The target is a phosphopantetheine-binding protein from Dactylosporangium.

Target sequence: MSVDVERDALREELFAMVSRSTGGALESGESFGVATEFPDTGMTSISYLELIDGLETKYGVVVDLESDGLRLTSIDKVVDFLLEQGVAA

Starting nanobody, numbered sequentially along the chain: QVQLVETGGGLVQPGGSLKLSCAASGSTSGIKSMGWYRQAPGKQRELVATMFGSIPLFSEDSVKGRFTISRDNAKNTVYLQMNSLKPEDTAVYYCNALRRSGTIQEYWGQGTQVTVSS

In silico complex, binder last:
């Protein structure tokens, strides 16, 4: 599986997780893409924390918000974080 | 349990500044975010700004340009610097914290009044 195909698979999974964590308020589209910064979307702290919990549960990663937080502010940054942790789609 | 104590509210003229402080005490390990909501008379409580880990989150661009949020990790304290204050910023400002210890637990302070009036 090529890196581009693996990245696309992770992107789609993460869009679904963000949609679930925000109750459908954030969906992929013109206003919310892979580079859109979550802080700029009005994402709440509760929704953000639910997303982080979802990442830990689904991918088996450990997230430290104090040290990792700035690496988790967009879909593609989360993809990069997951790939760095050895996660495969 | 977590207790949140706000200070720094008051009466200021339009264009003025205030700095709010909120200190957390008690079972503070596991706090993942600390921040500020506000409630004006007759309105619903709304997010102003929060520190989610190291990430500042704001409710809207107009607040983001005038307000700055920061955190002193050693004191479990979050600050809201409010500049260029307008009458529509008049509200009770509430400190909020999210703590994760198995489940997500939400805590609120008693609130501090900010009044912007000539």
């Amino acid at each position: 599986m090529s890196v581009d195909v693996e990245r696309d698979a992770l992107r789609e999974e993460l869009f679904a997780m963000v949609s679930r964590s925000t109750g459908g308020a954030l969906e992929s589209g013109e206003s919310f893409g892979v580079a859109t910064e979550f802080p700029d979307t009005g994402m709440t702290s509760i929704s953000y924390l639910e997303l982080i919990d979802g990442l830990e549960t689904k991918y088996g990663v450990v997230v430290d918000l104090e040290s990792d937080g700035l690496r988790l502010t967009s879909i593609d940054k989360v993809v990069d974080f997951l790939l760095e942790q050895g996660v495969a789609a | 349990q977590v207790q949140l104590v706000e200070t720094g509210g008051g009466l200021v003229q339009p264009g003025g500044s205030l700095k709010l402080s909120c200190a957390a005490s008690g079972s503070t390990s596991g706090i993942k975010s600390m921040g500020w909501y506000r409630q004006a008379p007759g309105k619903q409580r709304e997010l102003v700004a929060t520190m989610f880990g190291s990430i500042p989150l704001f409710s809207e661009d107009s607040v983001k340009g005038r307000f700055t949020i920061s955190r002193d990790n050693a004191k479990n304290t979050v600050y809201l610097q409010m500049n260029s204050l307008k009458p529509e910023d008049t509200a009770v400002y509430y400190c909020n914290a999210l703590r994760r210890s198995g489940t997500i637990q939400e805590y609120w302070g008693q609130g501090t009044q900010v009044t912007v009036s000539s």

All structures and binding effects were computed, with a model scoring each interface, and none was measured.

## Position 52

F52L gave a large predicted gain. In the binder's CDR2, Phe52 had touched the target's Ser45, Tyr48, Leu49, Ile52 and Leu65, whereas leucine kept only Tyr48 and Leu65. Binder Lys32 also lost target Leu65, but binder Ser54 gained a backbone-to-backbone hydrogen bond with that residue. The smaller, still hydrophobic side chain may have let the loop settle more comfortably. This variant became the incumbent.

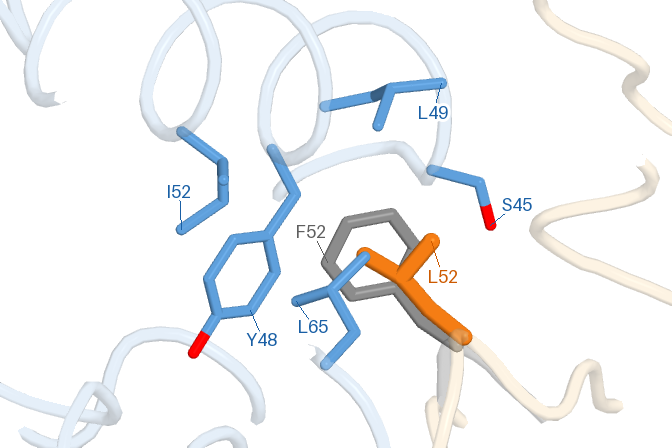
F52L, with the old side chain in gray, the new one in orange, and target Ser45, Tyr48, Leu49, Ile52 and Leu65 in blue. Each close-up shows one of several predicted models, with close polar atoms joined by dashes; the description keeps to bonds found in a majority of the models.

## Position 57

With L57Y, predicted binding was much weaker. Leu57 in CDR2 had rested against the target's Pro39, Ser45 and Tyr48, and tyrosine retained only Pro39. A long, flat ring probably could not fit where the compact leucine had sat.

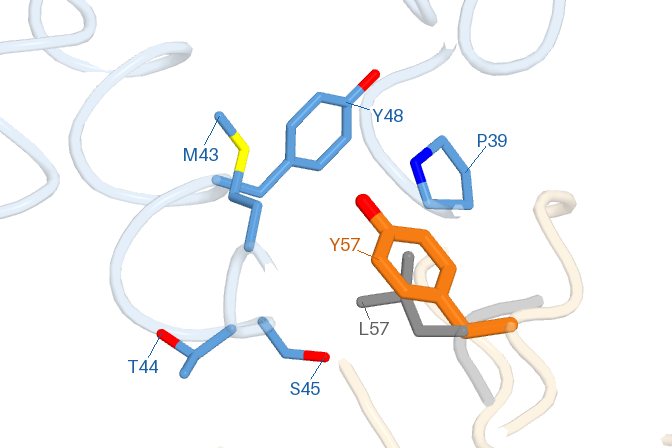
L57Y beside target Pro39, Met43, Thr44, Ser45 and Tyr48.

## Positions 55 and 100

I55Q+R100Y was far inferior by the score. Ile55 in CDR2 had contacted the target's Tyr48, Gly69 and Thr73, while Arg100 in CDR3 had formed a salt bridge with target Asp53. The variant could not be docked reliably, so there were no new contacts to interpret. Either the loss of a hydrophobic contact or the arrival of a bulky ring could have been responsible.

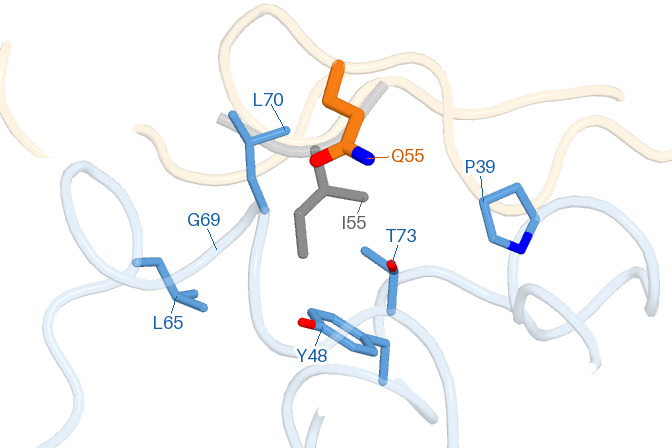
I55Q with target Pro39, Tyr48, Leu65, Gly69, Leu70 and Thr73.

## Positions 54 and 98

S54G+L98Y was predicted to weaken binding. Binder Ser54 had hydrogen-bonded to the backbone of target Leu65 and Glu66, which glycine only grazed. In CDR3, Tyr98 kept leucine's contacts with target Ser45 and Ile46 and added Leu49. A looser CDR2 may have outweighed that extra packing, although the two changes were not separated.

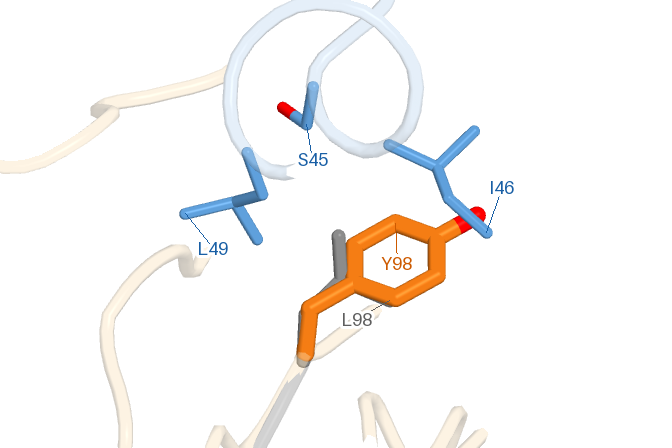
L98Y against target Ser45, Ile46 and Leu49.

## Position 100

The modelled interface improved with R100L. Leucine gave up the salt bridge to target Asp53 but still lay against that residue. Elsewhere, binder Lys32 regained target Leu65, and binder Ile104 reached target Glu50. An exposed salt bridge often yields little, since both charges are already well solvated, and compact packing may have been worth more here. The new incumbent carried F52L+R100L.

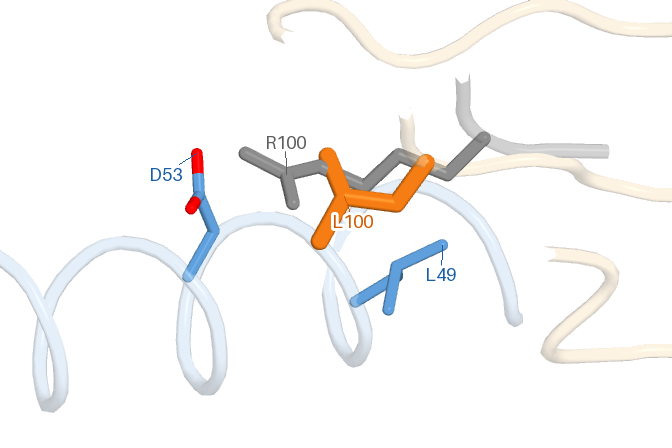
R100L next to target Leu49 and Asp53.

## Position 31

I31L left predicted binding essentially unchanged. Neither isoleucine nor leucine at this CDR1 position made lasting contact with the target, so there was little for the swap to affect. The incumbent kept Ile31.

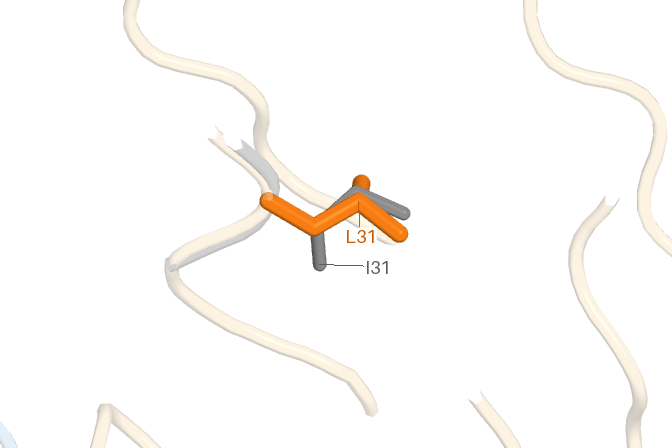
I31L, with no target residue near enough to draw.

## Positions 53 and 100

G53L+L100N produced a large predicted loss. Gly53 in CDR2 had only brushed target Leu65 and Glu66, and leucine pressed against both. However, binder Ser54 lost its backbone bond to Leu65, and binder Lys32 lost target Leu49 and Leu65. Asn100 also failed to hold leucine's contact with target Asp53. Crowding in CDR2, lost packing in CDR3, or both could explain the result.

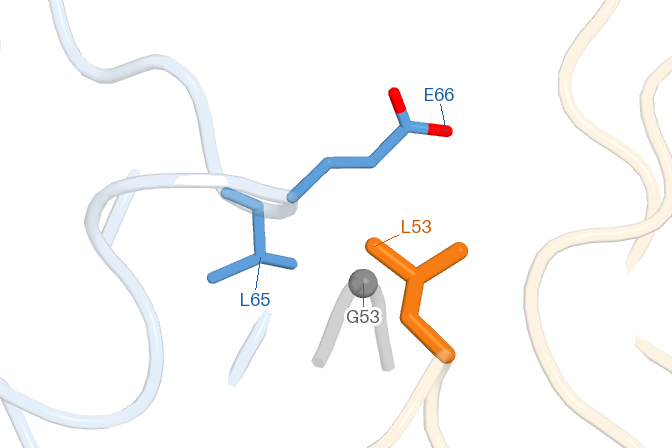
G53L beside target Leu65 and Glu66.

## Positions 52 and 54

Under L52A+S54R, the modelled interface deteriorated sharply. Binder Leu52 had by now spanned target Tyr48, Leu49 and Leu65, but alanine reached only Tyr48. Arg54 kept a hydrogen bond to the backbone of target Glu66 and touched Leu70, while losing serine's bonds to Leu65. Both changes thus removed contacts with Leu65, and neither could be blamed alone.

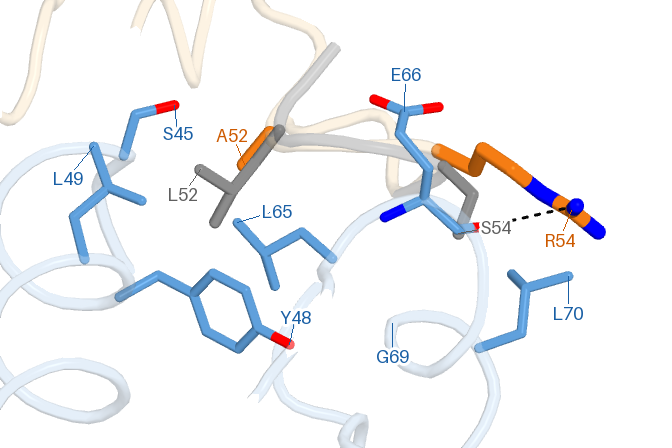
L52A+S54R among target Ser45, Tyr48, Leu49, Leu65, Glu66, Gly69 and Leu70.

## Position 50

T50Y was predicted to weaken binding greatly. Thr50 in CDR2 had scarcely reached target Ser45. Tyrosine hydrogen-bonded to the backbone of target Met43, Thr44 and Ser45 and packed against the last two, while binder Leu57 lost Ser45. The added contacts did not explain the loss, though the ring may have wedged itself into too small a space.

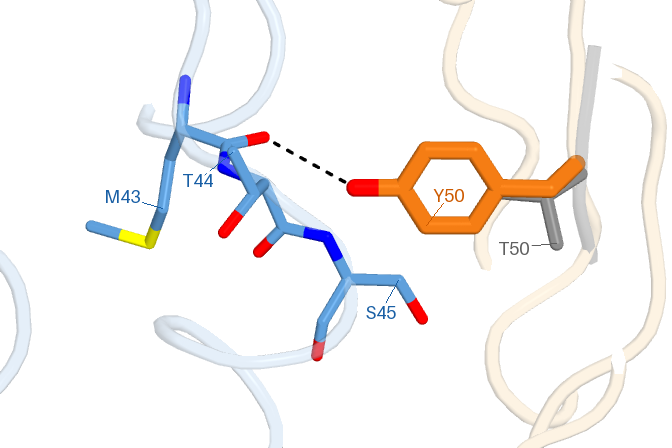
T50Y with target Met43, Thr44 and Ser45.

## Position 102

G102R made no appreciable difference to the score. This CDR3 position had no persistent target contact as glycine or as arginine, so the added charge apparently found no partner. The incumbent stayed as it was.

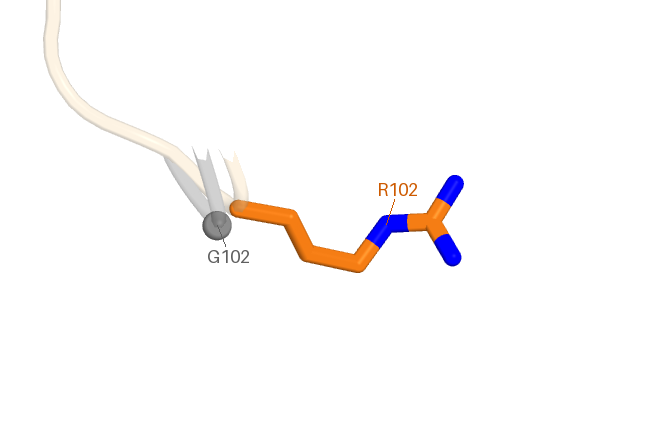
G102R, with no target residue within drawing range.

## Position 53

Predicted binding was far weaker with G53I. Like leucine before it, isoleucine packed against target Leu65 and Glu66, where glycine had made little contact. Again binder Ser54 lost its backbone bond to Leu65, and binder Lys32 lost target Leu49 and Leu65. This time the change stood alone, suggesting that the loop needed glycine's small size or backbone freedom to sit properly.

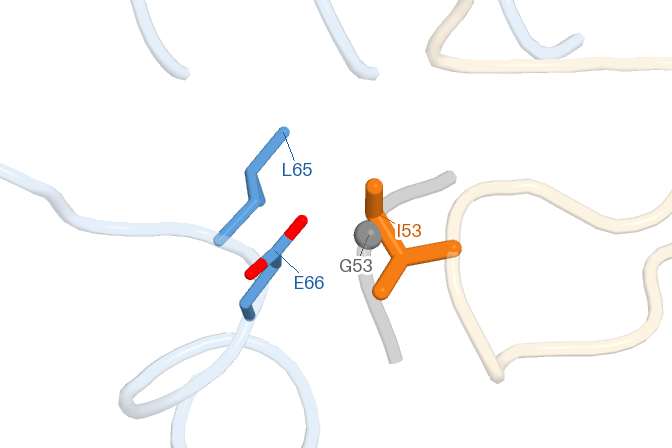
G53I against target Leu65 and Glu66.

## Positions 53 and 54

G53P+S54I also brought a large predicted loss. Proline contacted target Leu65 and Glu66, while Ile54 traded all of serine's hydrogen bonds for packing on target Leu70. The binder's Lys32 and Leu52 both lost target Leu65, and its Ile55 lost target Tyr48. This fitted the idea of a displaced CDR2, although either change could have contributed.

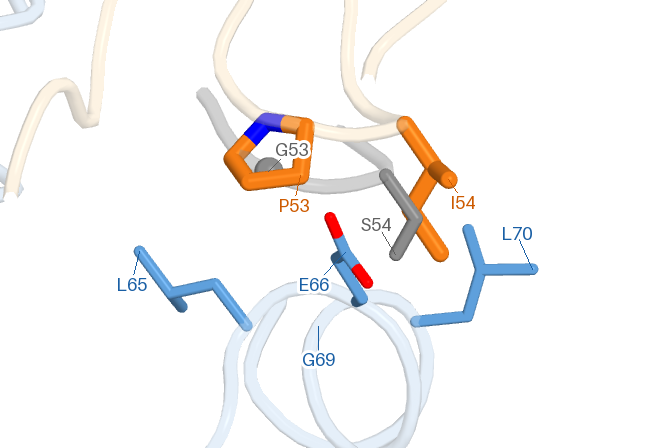
G53P+S54I near target Leu65, Glu66, Gly69 and Leu70.

## Position 105

Q105E was level with the incumbent by the score and was not retained. Neither glutamine nor glutamate at this CDR3 position engaged the target steadily, so the new negative charge probably lay too far away to matter.

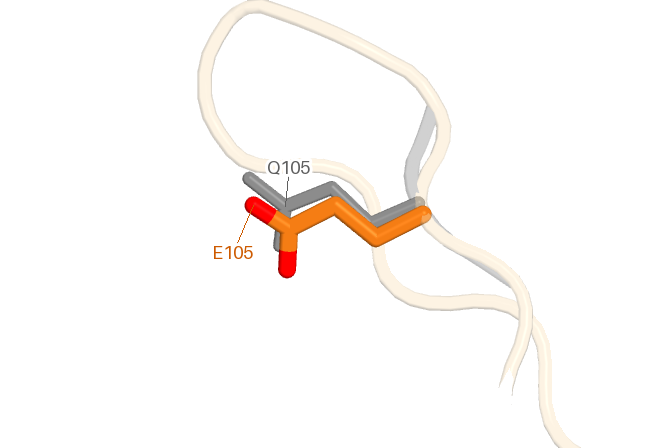
Q105E, with no target residue close enough to show.

## Position 52 again

L52N made the modelled interface deteriorate severely. Asparagine hydrogen-bonded to target Ser45 and still touched Tyr48, but gave up leucine's contacts with Leu49 and Leu65. Binder Ser54 also lost its bonds to Leu65. Since asparagine is close to leucine in size, the likely problem was a polar amide facing a hydrophobic patch.

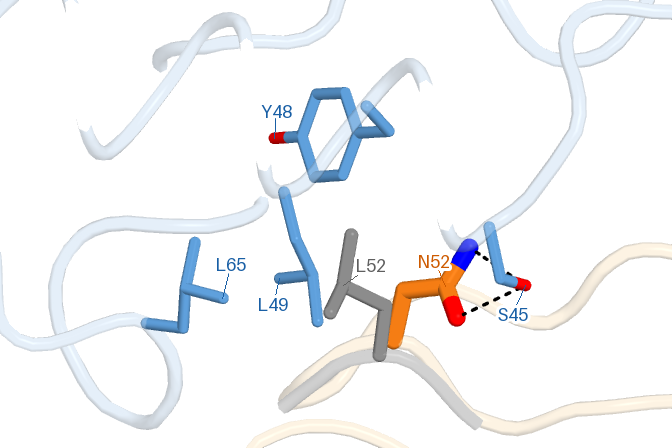
L52N with target Ser45, Tyr48, Leu49 and Leu65.

## Position 58

F58Y had no clear effect on predicted binding. Although it adjoined binder Leu57 in CDR2, this position made no sustained target contact with either ring, and the added hydroxyl found no partner across the interface. Phe58 remained.

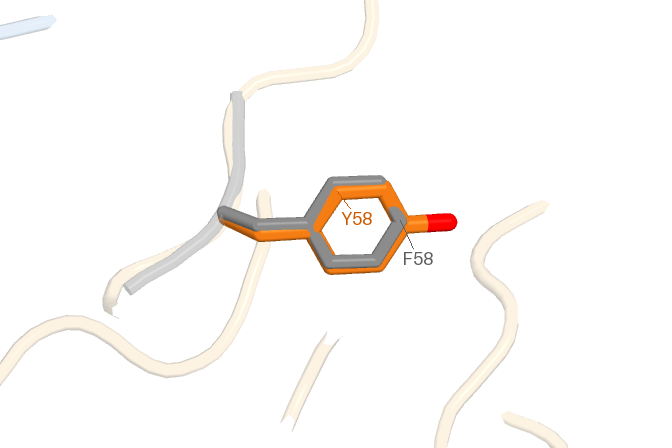
F58Y, with no target residue near enough to appear.

## Position 106

The score held roughly steady with E106V. Glutamate and valine at this CDR3 position both just skimmed target Ile46. Valine was presumably too distant to turn its hydrophobicity into useful packing, and the incumbent kept Glu106.

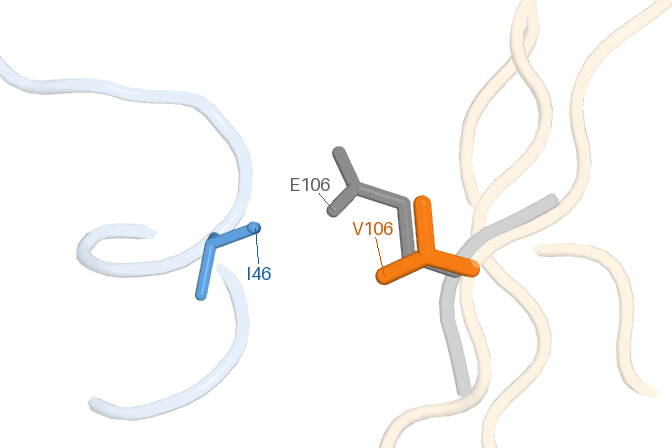
E106V near target Ile46.

## Another side chain at position 52

L52M yielded neither a predicted gain nor a loss. Methionine preserved leucine's contacts with target Tyr48 and Leu65 and exchanged Leu49 for Ser45. Binder Ser54 lost its bonds to Leu65 but formed different ones with target Glu66, so that particular backbone pairing was evidently replaceable. A flexible, medium-sized hydrophobic side chain seemed sufficient, and Leu52 stayed.

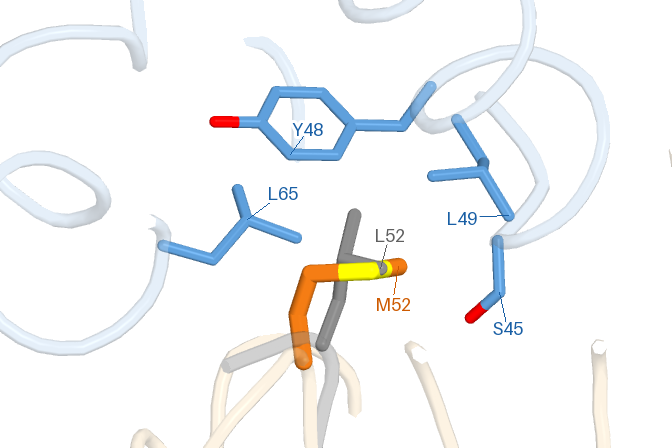
L52M among target Ser45, Tyr48, Leu49 and Leu65.

## Positions 56 and 102

P56I+G102R was predicted to strengthen binding. In CDR2, isoleucine only grazed target Pro39, as proline had, and Arg102 again stayed clear of the target. The gain in contacts came at binder Ser54, which now packed against target Leu70 and hydrogen-bonded to its backbone. Because G102R alone had been neutral, P56I was the likelier cause, perhaps by freeing the loop from proline's constraint, but it was never tested alone. Both changes entered the incumbent.

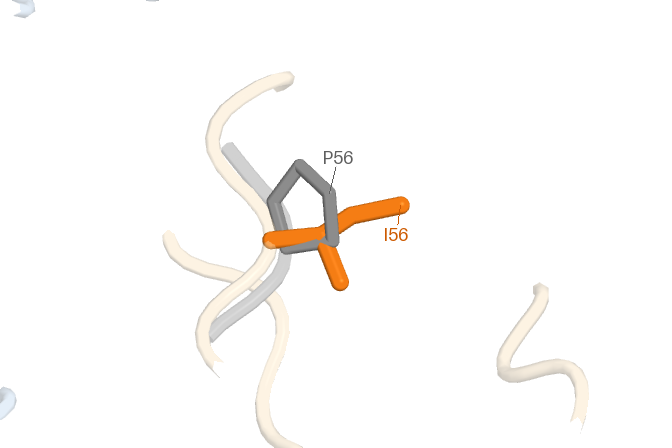
P56I, with no target residue close enough to be drawn.

## Positions 54 and 103

S54A+T103G left the modelled interface about as good as before. Binder Ala54 lost serine's side-chain hydrogen bonds to the backbone of target Leu65, Glu66 and Leu70, yet kept the backbone-to-backbone bond with Leu65 and the packing on Leu70. Position 103 in CDR3 had no stable target contact either way. A small side chain at 54 therefore appeared to matter more than the hydroxyl. Neither change was carried forward.

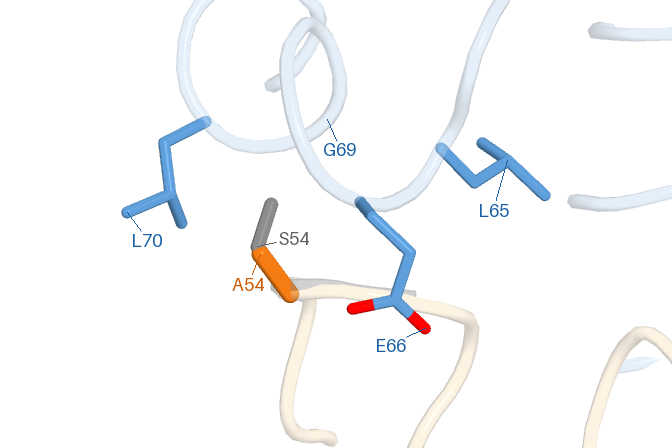
S54A beside target Leu65, Glu66, Gly69 and Leu70.

## What the target wants

The best design carried F52L+P56I+R100L+G102R. It was far superior to the start by the score, and its interface was predicted with confidence.

Final sequence: QVQLVETGGGLVQPGGSLKLSCAASGSTSGIKSMGWYRQAPGKQRELVATMLGSIILFSEDSVKGRFTISRDNAKNTVYLQMNSLKPEDTAVYYCNALRLSRTIQEYWGQGTQVTVSS

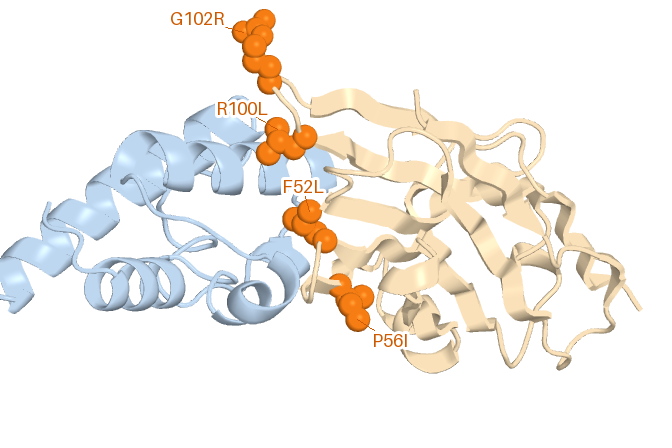
The final complex, with the target in pale blue, the binder in pale orange, and side chains that differ from the start as orange spheres.

The predictions favored a closely fitted, largely hydrophobic CDR2 against the target's helical surface. Binder position 52 did best with leucine or methionine facing target Tyr48 and Leu65. Binder Ile55 covered target Tyr48 and Gly69, and binder Leu57 covered target Pro39, Ser45 and Tyr48. Between them, the model favored Gly53, a small serine or alanine at 54 to approach the target backbone around Leu65 and Leu70, and probably isoleucine over proline at 56.

In CDR3, the favored design laid Leu98, Leu100 and Ile104 around target Leu49, with leucine preferred to a salt-bridging arginine beside target Asp53. Binder Lys32 added packing on target Leu49 and Leu65. The framework's Arg71 and Asn73 made a salt bridge and a hydrogen bond, respectively, with target Glu66, although their importance went untested.

The predictions argued against tyrosine at binder positions 50 and 57, phenylalanine or asparagine at 52, and bulk at 53. Large side chains at 54 also fared poorly, though only alongside other changes. The changes tried at 31, 58, 102, 103, 105 and 106 showed little effect of their own. Across the interface, the model favored side chains that preserved the fit of their neighbors over those that simply added contacts.